An antibody Fv against a Spirulina subsalsa response regulator

The target is a response regulator from Spirulina subsalsa, or possibly one domain of it, and the binder is an antibody Fv.

Target sequence: MSQVLIIDQSPSFRQKLASLLQSCNCSVVEAEDGLEAQVKFAEHLPDLVITDTIVPSLNGYQFCTWLRNHPHWNQVPVVFCSNRNTEFDRMWGLKKGANAYVVKSAMSQELPPILAILLRSGMQVKQVA

Starting design: VH: EVQLQQSGAELVRPGASVKLSCKASGYTLTSHAMHWVKQTPVHGLEWIGAINPSSGRIVYNQKFKGKATLTADISSTTAYMELRSLTSEDSAVYFCISNSPSGRKDYWGQGTTLTVSS VL: DIVMTQSPSSLAVSAGEKVTLSCKSSQSHPPDNYDQIAVAWYQQKPGLSPTLLIYWNSKRASGVPDRFTGSGSGTDFTLTITSVQAEDLAVYYCKQYGPPHTFGGGTKLEIK

Predicted structure:
């Protein structure tokens, strides 16, 4: 059972996403802001991160950058899951080293196959922003 | 109910190795990281490292690299810590720890006393 | 590594008194990022394993009485016990979230 850290300030969205991830046989660690996410990442060593782009304290882009610059965790898969769907938002997310960008309205369809790929052994991020 | 049952006290000679166990029950082992800490009267609590049993991902405190090796066996729901090249400085109580995903509770094993006779 | 310094090393108080335990970190931020130091507090009663009291500076762990209050930011963190009970006889440890996770040296609380 893989462990996924989800980062989103909305309790109702975290509950919806957690239910989807549990149906994909994942255990879920939740954080509502970027500082909490860093602490919980260090404590739980999750296999994958799903983050909104906009969260308090440390936004999702800054969190992704933090992982990519980390000496131990620079290869952990990161997926953005956000209401923002501009070409700039997607391009910026990938530039920061994320593995995928999913719009929240499409997550039920798009997220399960992405998780299957990224949680297979050895999926790695090649760059750090 | 979550429980961590650690192996019994060990008396070992300097230079030997020992493998301590931590059997988890009441939750799925792969859903939590397993931490290990050392306790002595002189240094108090010292974090040794942690393992994610699902991926096998490990992080060590630099102080314990080369001393400790963390493993987990999902089928037996047991985490292990091997300590190598034992000296009297390794005499301590060792705990395994599983944190709930919410962070609102953690679960400590009862501790294993290791005595290295010099 | 971030050093956590606790004070006092020990103290003895009468039941019903208010106590404040101090924990200071050597840094306000970890060296590699934008985050701030966050602290947990643990209680270890004689002969027992430690138990979590406070996580995230100020949030009570499950089942922890209201008399335990954590606070602080930057480099200065405190655990306050507003009315000490006889059962509070323990060593209290603070810990910052790592890696490496680092603990303070502990404060021994005795009841007169």
């Amino acid at each position: 059972m893989s462990q996924v850290l989800i980062i989103d300030q909305s309790p109702s969205f975290r509950q919806k996403l957690a239910s989807l991830l549990q149906s994909c046989n994942c255990s879920v660690v939740e954080a509502e802001d970027g500082l909490e996410a860093q602490v919980k990442f260090a404590e739980h060593l999750p296999d994958l991160v799903i983050t909104d782009t906009i969260v308090p304290s440390l936004n999702g882009y800054q969190f992704c950058t933090w992982l990519r610059n980390h000496p131990h965790w620079n290869q952990v898969p990161v997926v953005f899951c956000s209401n923002r769907n501009t070409e700039f938002d997607r391009m910026w997310g990938l530039k920061k080293g994320a593995n995928a960008y999913v719009v929240k309205s499409a997550m039920s369809q798009e997220l399960p196959p992405i998780l299957a790929i990224l949680l297979r052994s050895g999926m790695q991020v090649k760059q750090v922003a | 109910e979550v429980q961590l049952q650690q192996s019994g006290a060990e008396l070992v000679r300097p230079g030997a190795s020992v493998k301590l166990s931590c059997k988890a029950s009441g939750y799925t082992l792969t859903s939590h990281a397993m931490h290990w800490v050392k306790q002595t009267p002189v240094h108090g609590l010292e974090w040794i490292g942690a393992i994610n049993p699902s991926s096998g991902r490990i992080v060590y405190n630099q102080k314990f690299k080369g001393k400790a090796t963390l493993t987990a066996d999902i089928s037996s729901t047991t985490a292990y810590m091997e300590l190598r090249s034992l000296t009297s400085e390794d005499s301590a109580v060792y705990f395994c720890i599983s944190n709930s995903p919410s962070g609102r509770k953690d679960y400590w094993g009862q501790g294993t006393t290791l005595t290295v006779s010099s | 590594d971030i050093v956590m310094t606790q004070s006092p090393s020990s103290l003895a108080v009468s039941a019903g008194e208010k106590v404040t335990l101090s924990c200071k970190s050597s840094q306000s931020h970890p060296p590699d990022n934008y985050d701030q130091i966050a602290v947990a507090w643990y209680q270890q009663k004689p002969g027992l394993s430690p138990t979590l009291l406070i996580y995230w500076n100020s949030k009570r762990a499950s089942g922890v009485p209201d008399r335990f209050t954590g606070s602080g930011s930057g480099t200065d963190f405190t655990l306050t016990i507003t009315s000490v009970q006889a059962e509070d006889l323990a060593v209290y440890y603070c810990k910052q979230y790592g890696p490496p996770h680092t603990f303070g040296g502990g404060t021994k609380l005795e009841i007169k």

The site centered on the target helix running from L35 to H44 and the following loop, L45 to D47, flanked by the N-terminus and by H72 and W73. Heavy CDR-H2 began against that loop, with the light chain along the helix. Numbering is sequential along each chain, and binder residues are marked heavy or light. All structures and effects on binding described here came from prediction, not from laboratory tests.

1. The replacements evaluated were heavy S31→L and heavy N52→W, and the result was predicted to bind far more loosely than the starting design. No reliable pose emerged. Heavy S31 had bonded to target Q3 through its backbone, while heavy N52 had hydrogen-bonded to D47 and the L45 backbone. Tryptophan probably could not reproduce those bonds, though either replacement might have been responsible.

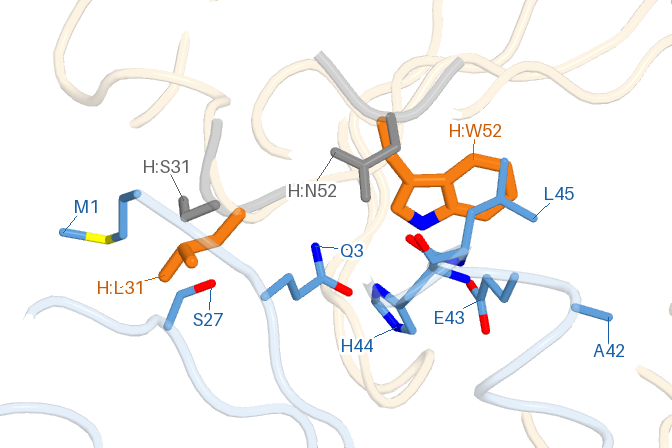
Heavy S31→L and N52→W overlaid on the earlier pose near target Q3, H44 and L45, with old side chains gray, new ones orange and target residues blue. Here and below, any dashes link polar atoms that lie close in one sampled model; the text counts only contacts that most of the models share.

2. When heavy S31→K and heavy A50→V were modeled, the stability of the complex was essentially unaffected. Lysine kept the backbone bond to target Q3, as expected of a main-chain contact, and valine packed against L45, which alanine had only grazed. Lost hydrogen bonds to target M1 and E43 may have offset the gains. The starting design remained the working design.

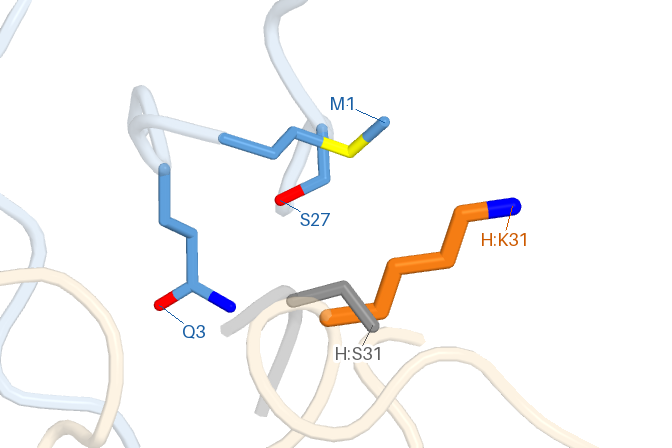
Heavy S31→K beside target M1, Q3 and S27.

3. For this binder, heavy S54→K with heavy R57→K was predicted to hinder binding severely. The model could not place the variant with confidence. The serine had bonded to the target M1 backbone, and the arginine to the P46 backbone and, by a salt bridge, to D47. Lysine keeps arginine's charge but not its forked hydrogen-bonding group, which may have mattered.

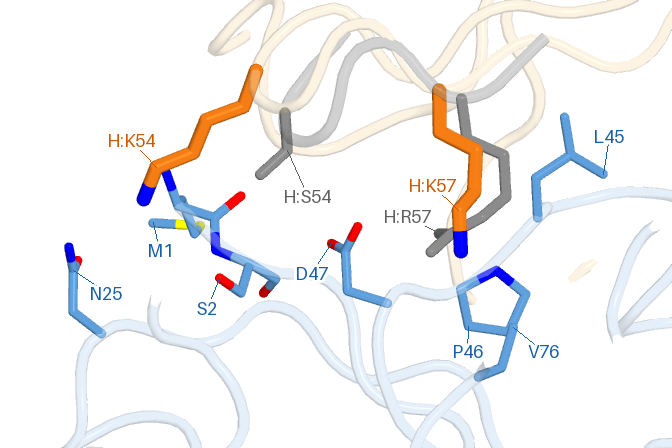
Heavy S54→K and R57→K overlaid on the earlier pose near target M1, P46 and D47.

4. Light N33→E was evaluated next, and it gave a much weaker predicted binder than the working design. The asparagine had only brushed target Q38 and W66, yet glutamate left no dependable pose. Such faint contacts did not explain the loss.

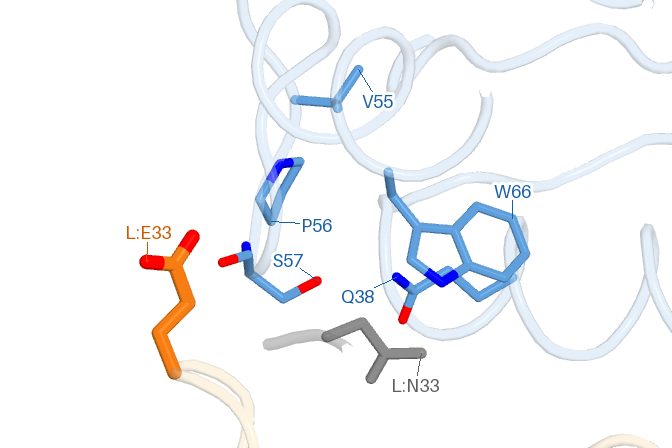
Light N33→E overlaid on the earlier pose near target Q38 and W66.

5. When heavy N52→A and light G98→S were modeled, the complex was strongly destabilized. Its arrangement became uncertain. Alanine could not make the asparagine's bonds to target L45 and D47, while serine added bulk where glycine had just reached A42. Both variants lacking heavy N52 had now failed, although each carried a second replacement.

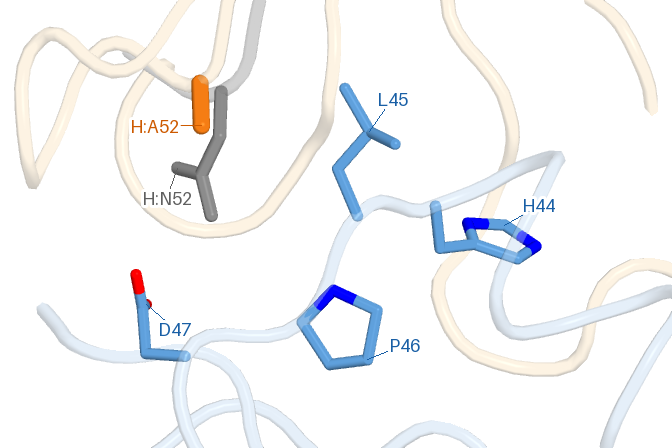
Heavy N52→A overlaid on the earlier pose near target L45 and D47.

6. Light P99→G greatly hindered predicted binding. The proline had rested against target W73, and no convincing pose survived its removal. Glycine offers an indole ring no side chain and also loosens the backbone, and either effect could have contributed.

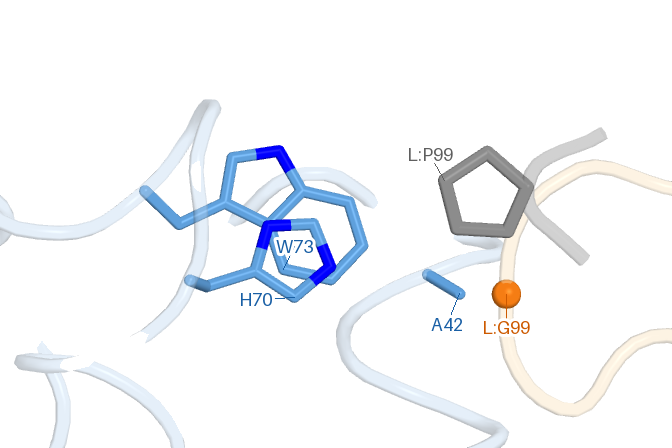
Light P99→G overlaid on the earlier pose near target A42, H70 and W73.

7. With light N33→S under evaluation, the Fv was predicted to bind far more loosely than the working design. Again the pose was unresolved. Since a small neutral residue fared as badly as glutamate, I suspect the asparagine mattered more for the shape of CDR-L1 than for its slight contact with target Q38 and W66.

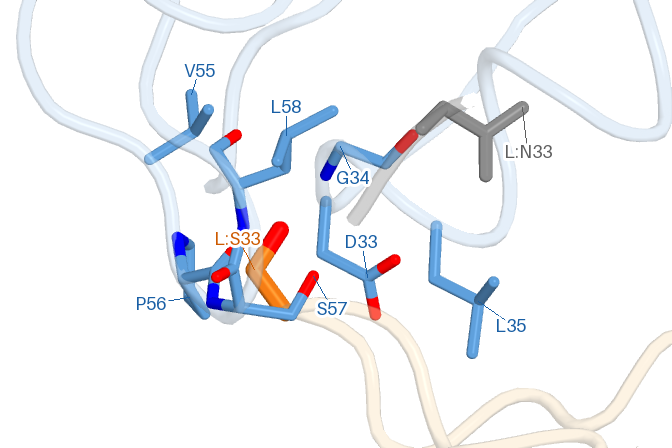
Light N33→S overlaid on the earlier pose near target L35, P56 and S57.

8. Modeling heavy S55→Y with light N33→V destabilized the complex severely. No trustworthy pose remained in which to judge whether tyrosine could take over the serine's hydrogen bond to target D47. Given the other results at light N33, the valine alone might have sufficed to cause the loss.

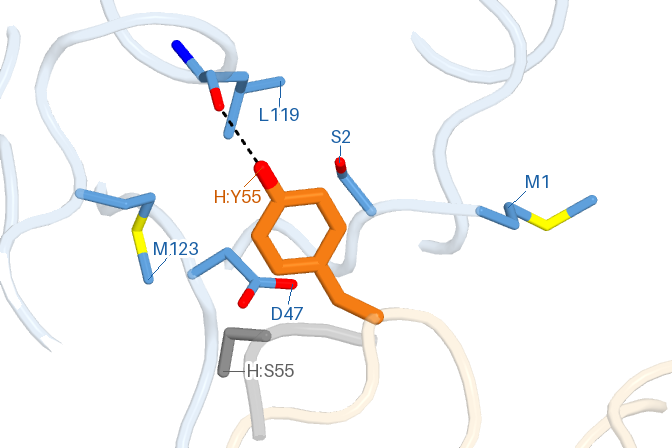
Heavy S55→Y near target S2, D47 and L119.

9. For this binder, heavy S31→N with heavy A50→R was predicted to be a major hindrance. The Fv found no well-defined placement. Heavy position 31 had already accepted lysine with its bond to target Q3 intact, so the likelier cause was a long, charged arginine crowding the space beside hydrophobic L45.

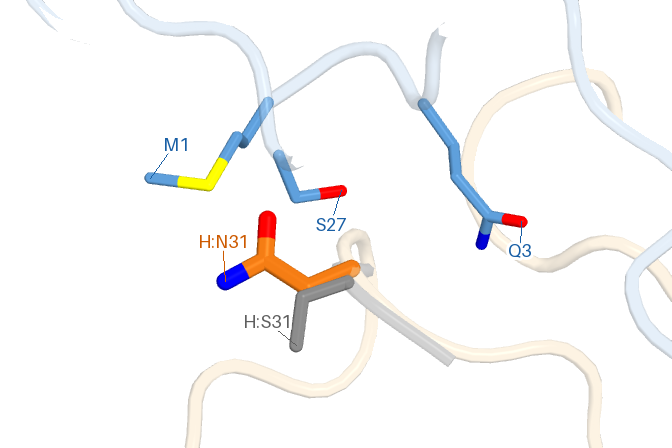
Heavy S31→N overlaid on the earlier pose near target M1, Q3 and S27.

10. The pair evaluated was light D32→S and light P99→L, and the resulting Fv was a tighter predicted binder than the working design. Leucine kept the packing against target W73, a natural partner for a nonpolar side chain, while serine gave up the aspartate's glancing contact with W66. Heavy S100 gained a backbone bond to target H44, but heavy T30 lost its bond to M1 and heavy N99 largely withdrew from E43. Neither replacement could be credited alone, and both entered the working design.

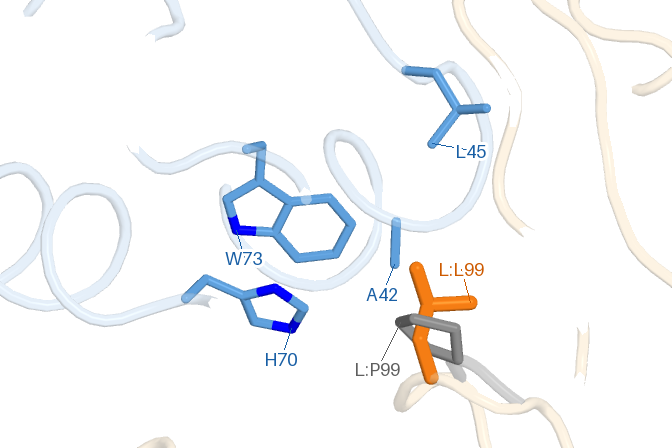
Light P99→L near target A42, L45 and W73.

11. When heavy A33→N was modeled, the complex was greatly destabilized. The alanine had sat against target H44, and the variant yielded no credible pose. A larger, polar amide probably did not fit a space suited to a methyl group.

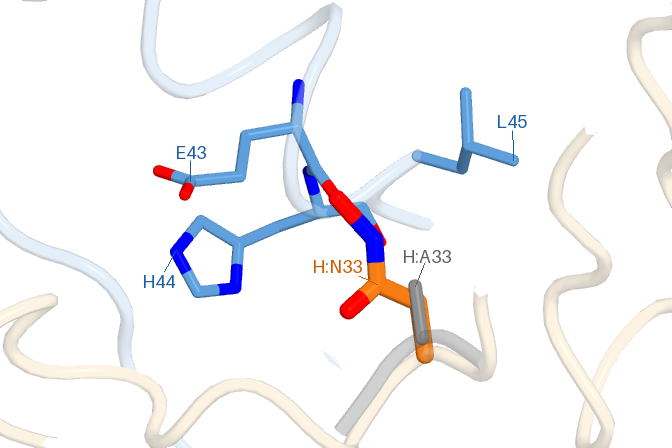
Heavy A33→N near target E43, H44 and L45.

12. Heavy S55→R with heavy P101→D was about neutral for predicted binding. Arginine traded the serine's hydrogen bond to target D47 for packing against D47 and L119 and a bond to the L119 backbone. Aspartate, like proline, only skimmed target K40 and H44. Heavy S54 switched its bond from target M1 to D47, and heavy R57 lost its bonds to P46 and D47. The network seemed rearranged rather than improved, and the pair was not kept.

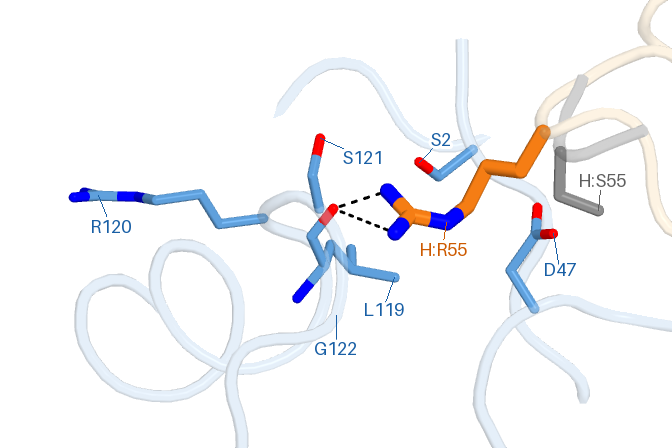
Heavy S55→R near target D47 and L119.

13. Light Y97→W was evaluated, and the variant was predicted to bind about as tightly as the working design. Tyrosine had lain against target V39 and E43, whereas the larger ring left E43 and covered Q38, V39, A42 and W66. Broader contact brought no clear benefit, so tyrosine stayed.

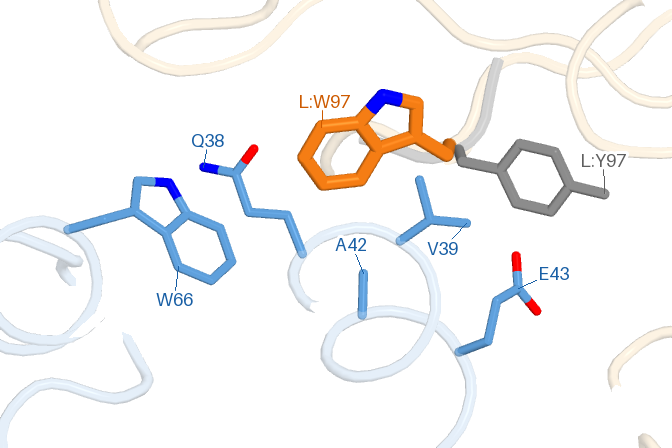
Light Y97→W among target Q38, V39, A42 and W66.

14. When heavy N99→Y was modeled, the complex was stabilized. The asparagine by then made only marginal contact with target E43 and H44, while tyrosine packed against E43, plausibly filling the gap with its ring. Heavy A33 now reached target L45, heavy V59 reached W73, and the heavy P101 backbone bonded to K40, although heavy R57 lost its salt bridge to D47. The tyrosine joined the working design.

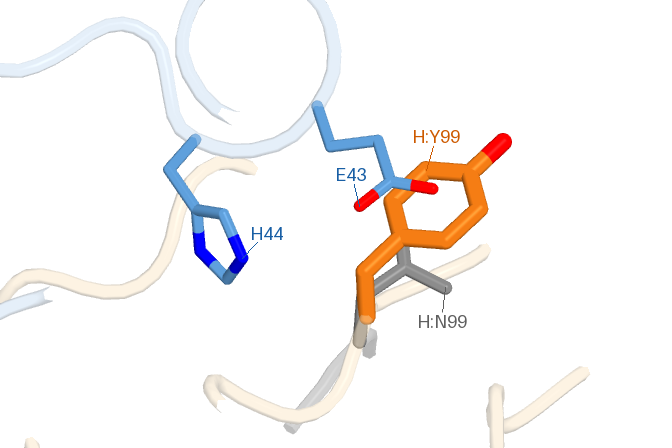
Heavy N99→Y beside target E43 and H44.

15. For this binder, heavy Y99→R with light L99→W was predicted to hinder binding. Arginine packed against target E43 and H44, and both it and light K95 formed salt bridges with E43. Tryptophan kept W73 but lost the contact leucine had by then made with A42. The target L45, W73 and K40 contacts gained with tyrosine also vanished. Charge pairing apparently did not repay the poorer fit, and the pair was dropped.

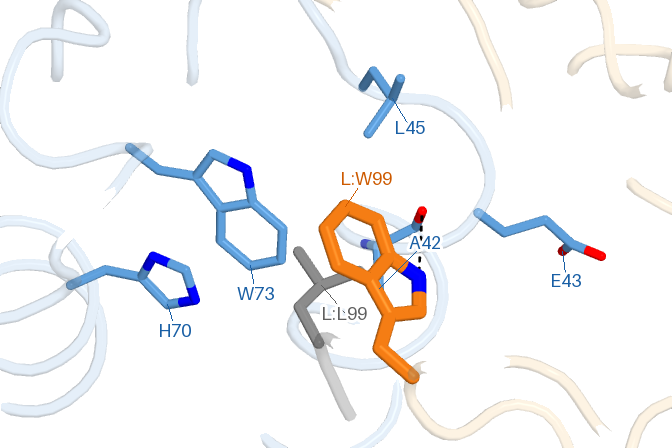
Light L99→W near target A42, E43 and W73.

16. The replacement evaluated was light P31→Y, and its predicted affinity was about that of the working design. Proline had made no consistent contact, while tyrosine lay against target W66 and P71. This peripheral packing seemed to add little, and it was not carried forward.

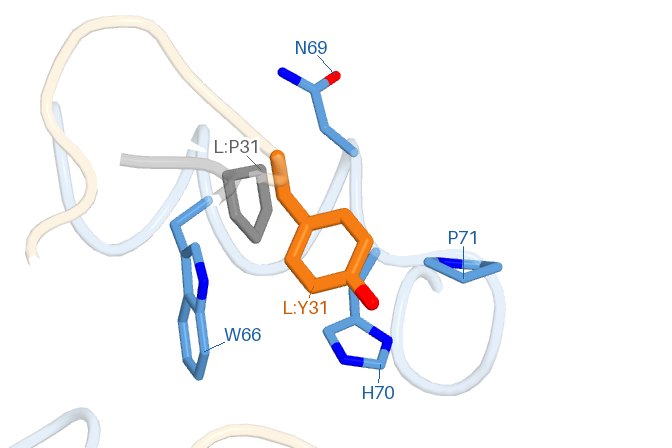
Light P31→Y near target W66 and P71.

17. When heavy P53→A and light Y97→Q were modeled, the complex was stabilized. Neither residue at heavy position 53 touched the target steadily, and glutamine kept the tyrosine's contact with target V39 while releasing E43. The contacts did not explain the gain, though a freer CDR-H2 or less crowding at the helix might have helped. Both replacements were kept.

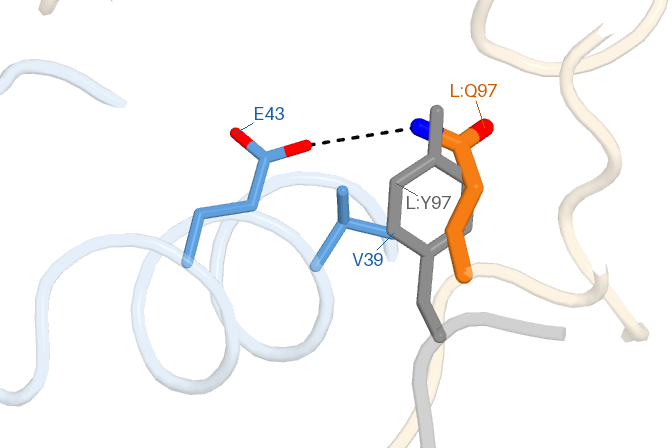
Light Y97→Q beside target V39 and E43.

That variant was the best overall, combining heavy P53→A and N99→Y with light D32→S, Y97→Q and P99→L. It had a confidently modeled interface and was predicted to bind far better than the starting design.

Final design: VH: EVQLQQSGAELVRPGASVKLSCKASGYTLTSHAMHWVKQTPVHGLEWIGAINASSGRIVYNQKFKGKATLTADISSTTAYMELRSLTSEDSAVYFCISYSPSGRKDYWGQGTTLTVSS VL: DIVMTQSPSSLAVSAGEKVTLSCKSSQSHPPSNYDQIAVAWYQQKPGLSPTLLIYWNSKRASGVPDRFTGSGSGTDFTLTITSVQAEDLAVYYCKQQGLPHTFGGGTKLEIK

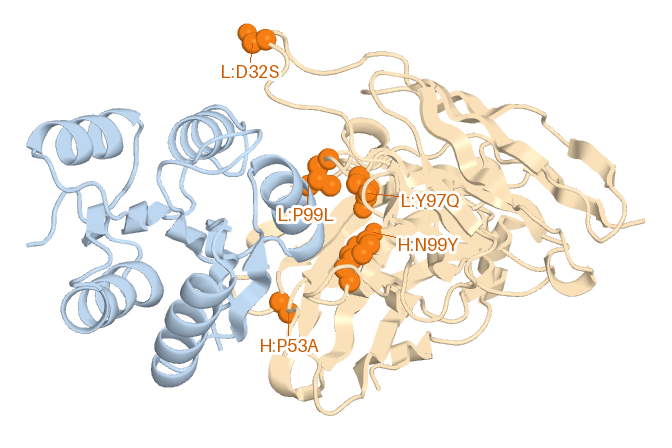
The whole final complex, with the target pale blue, the binder pale orange and side chains that differ from the start as orange spheres.

The predictions favored polar partners for the target's L45 to D47 loop, supplied by heavy N52, S55 and R57, although the arginine's salt bridge came and went. Around target E43 and H44 they favored close fit: a small heavy A33, hydrogen bonding from heavy H35 and the CDR-H3 backbone, and an aromatic heavy Y99, the only single replacement to give a gain. The nonpolar patch of target A42, L45 and W73 suited medium aliphatic side chains, heavy V59 and light L99, with the leucine finally resting on A42. At target V39, glutamine sufficed in light position 97.

The predictions argued against replacing light N33, putting glycine at light position 99 or putting asparagine at heavy position 33. Less certainly, because the replacements came in pairs, they disfavored losing heavy N52 or placing arginine at heavy position 50 or 99. Extra aromatic contact toward target W66 brought no clear predicted gain.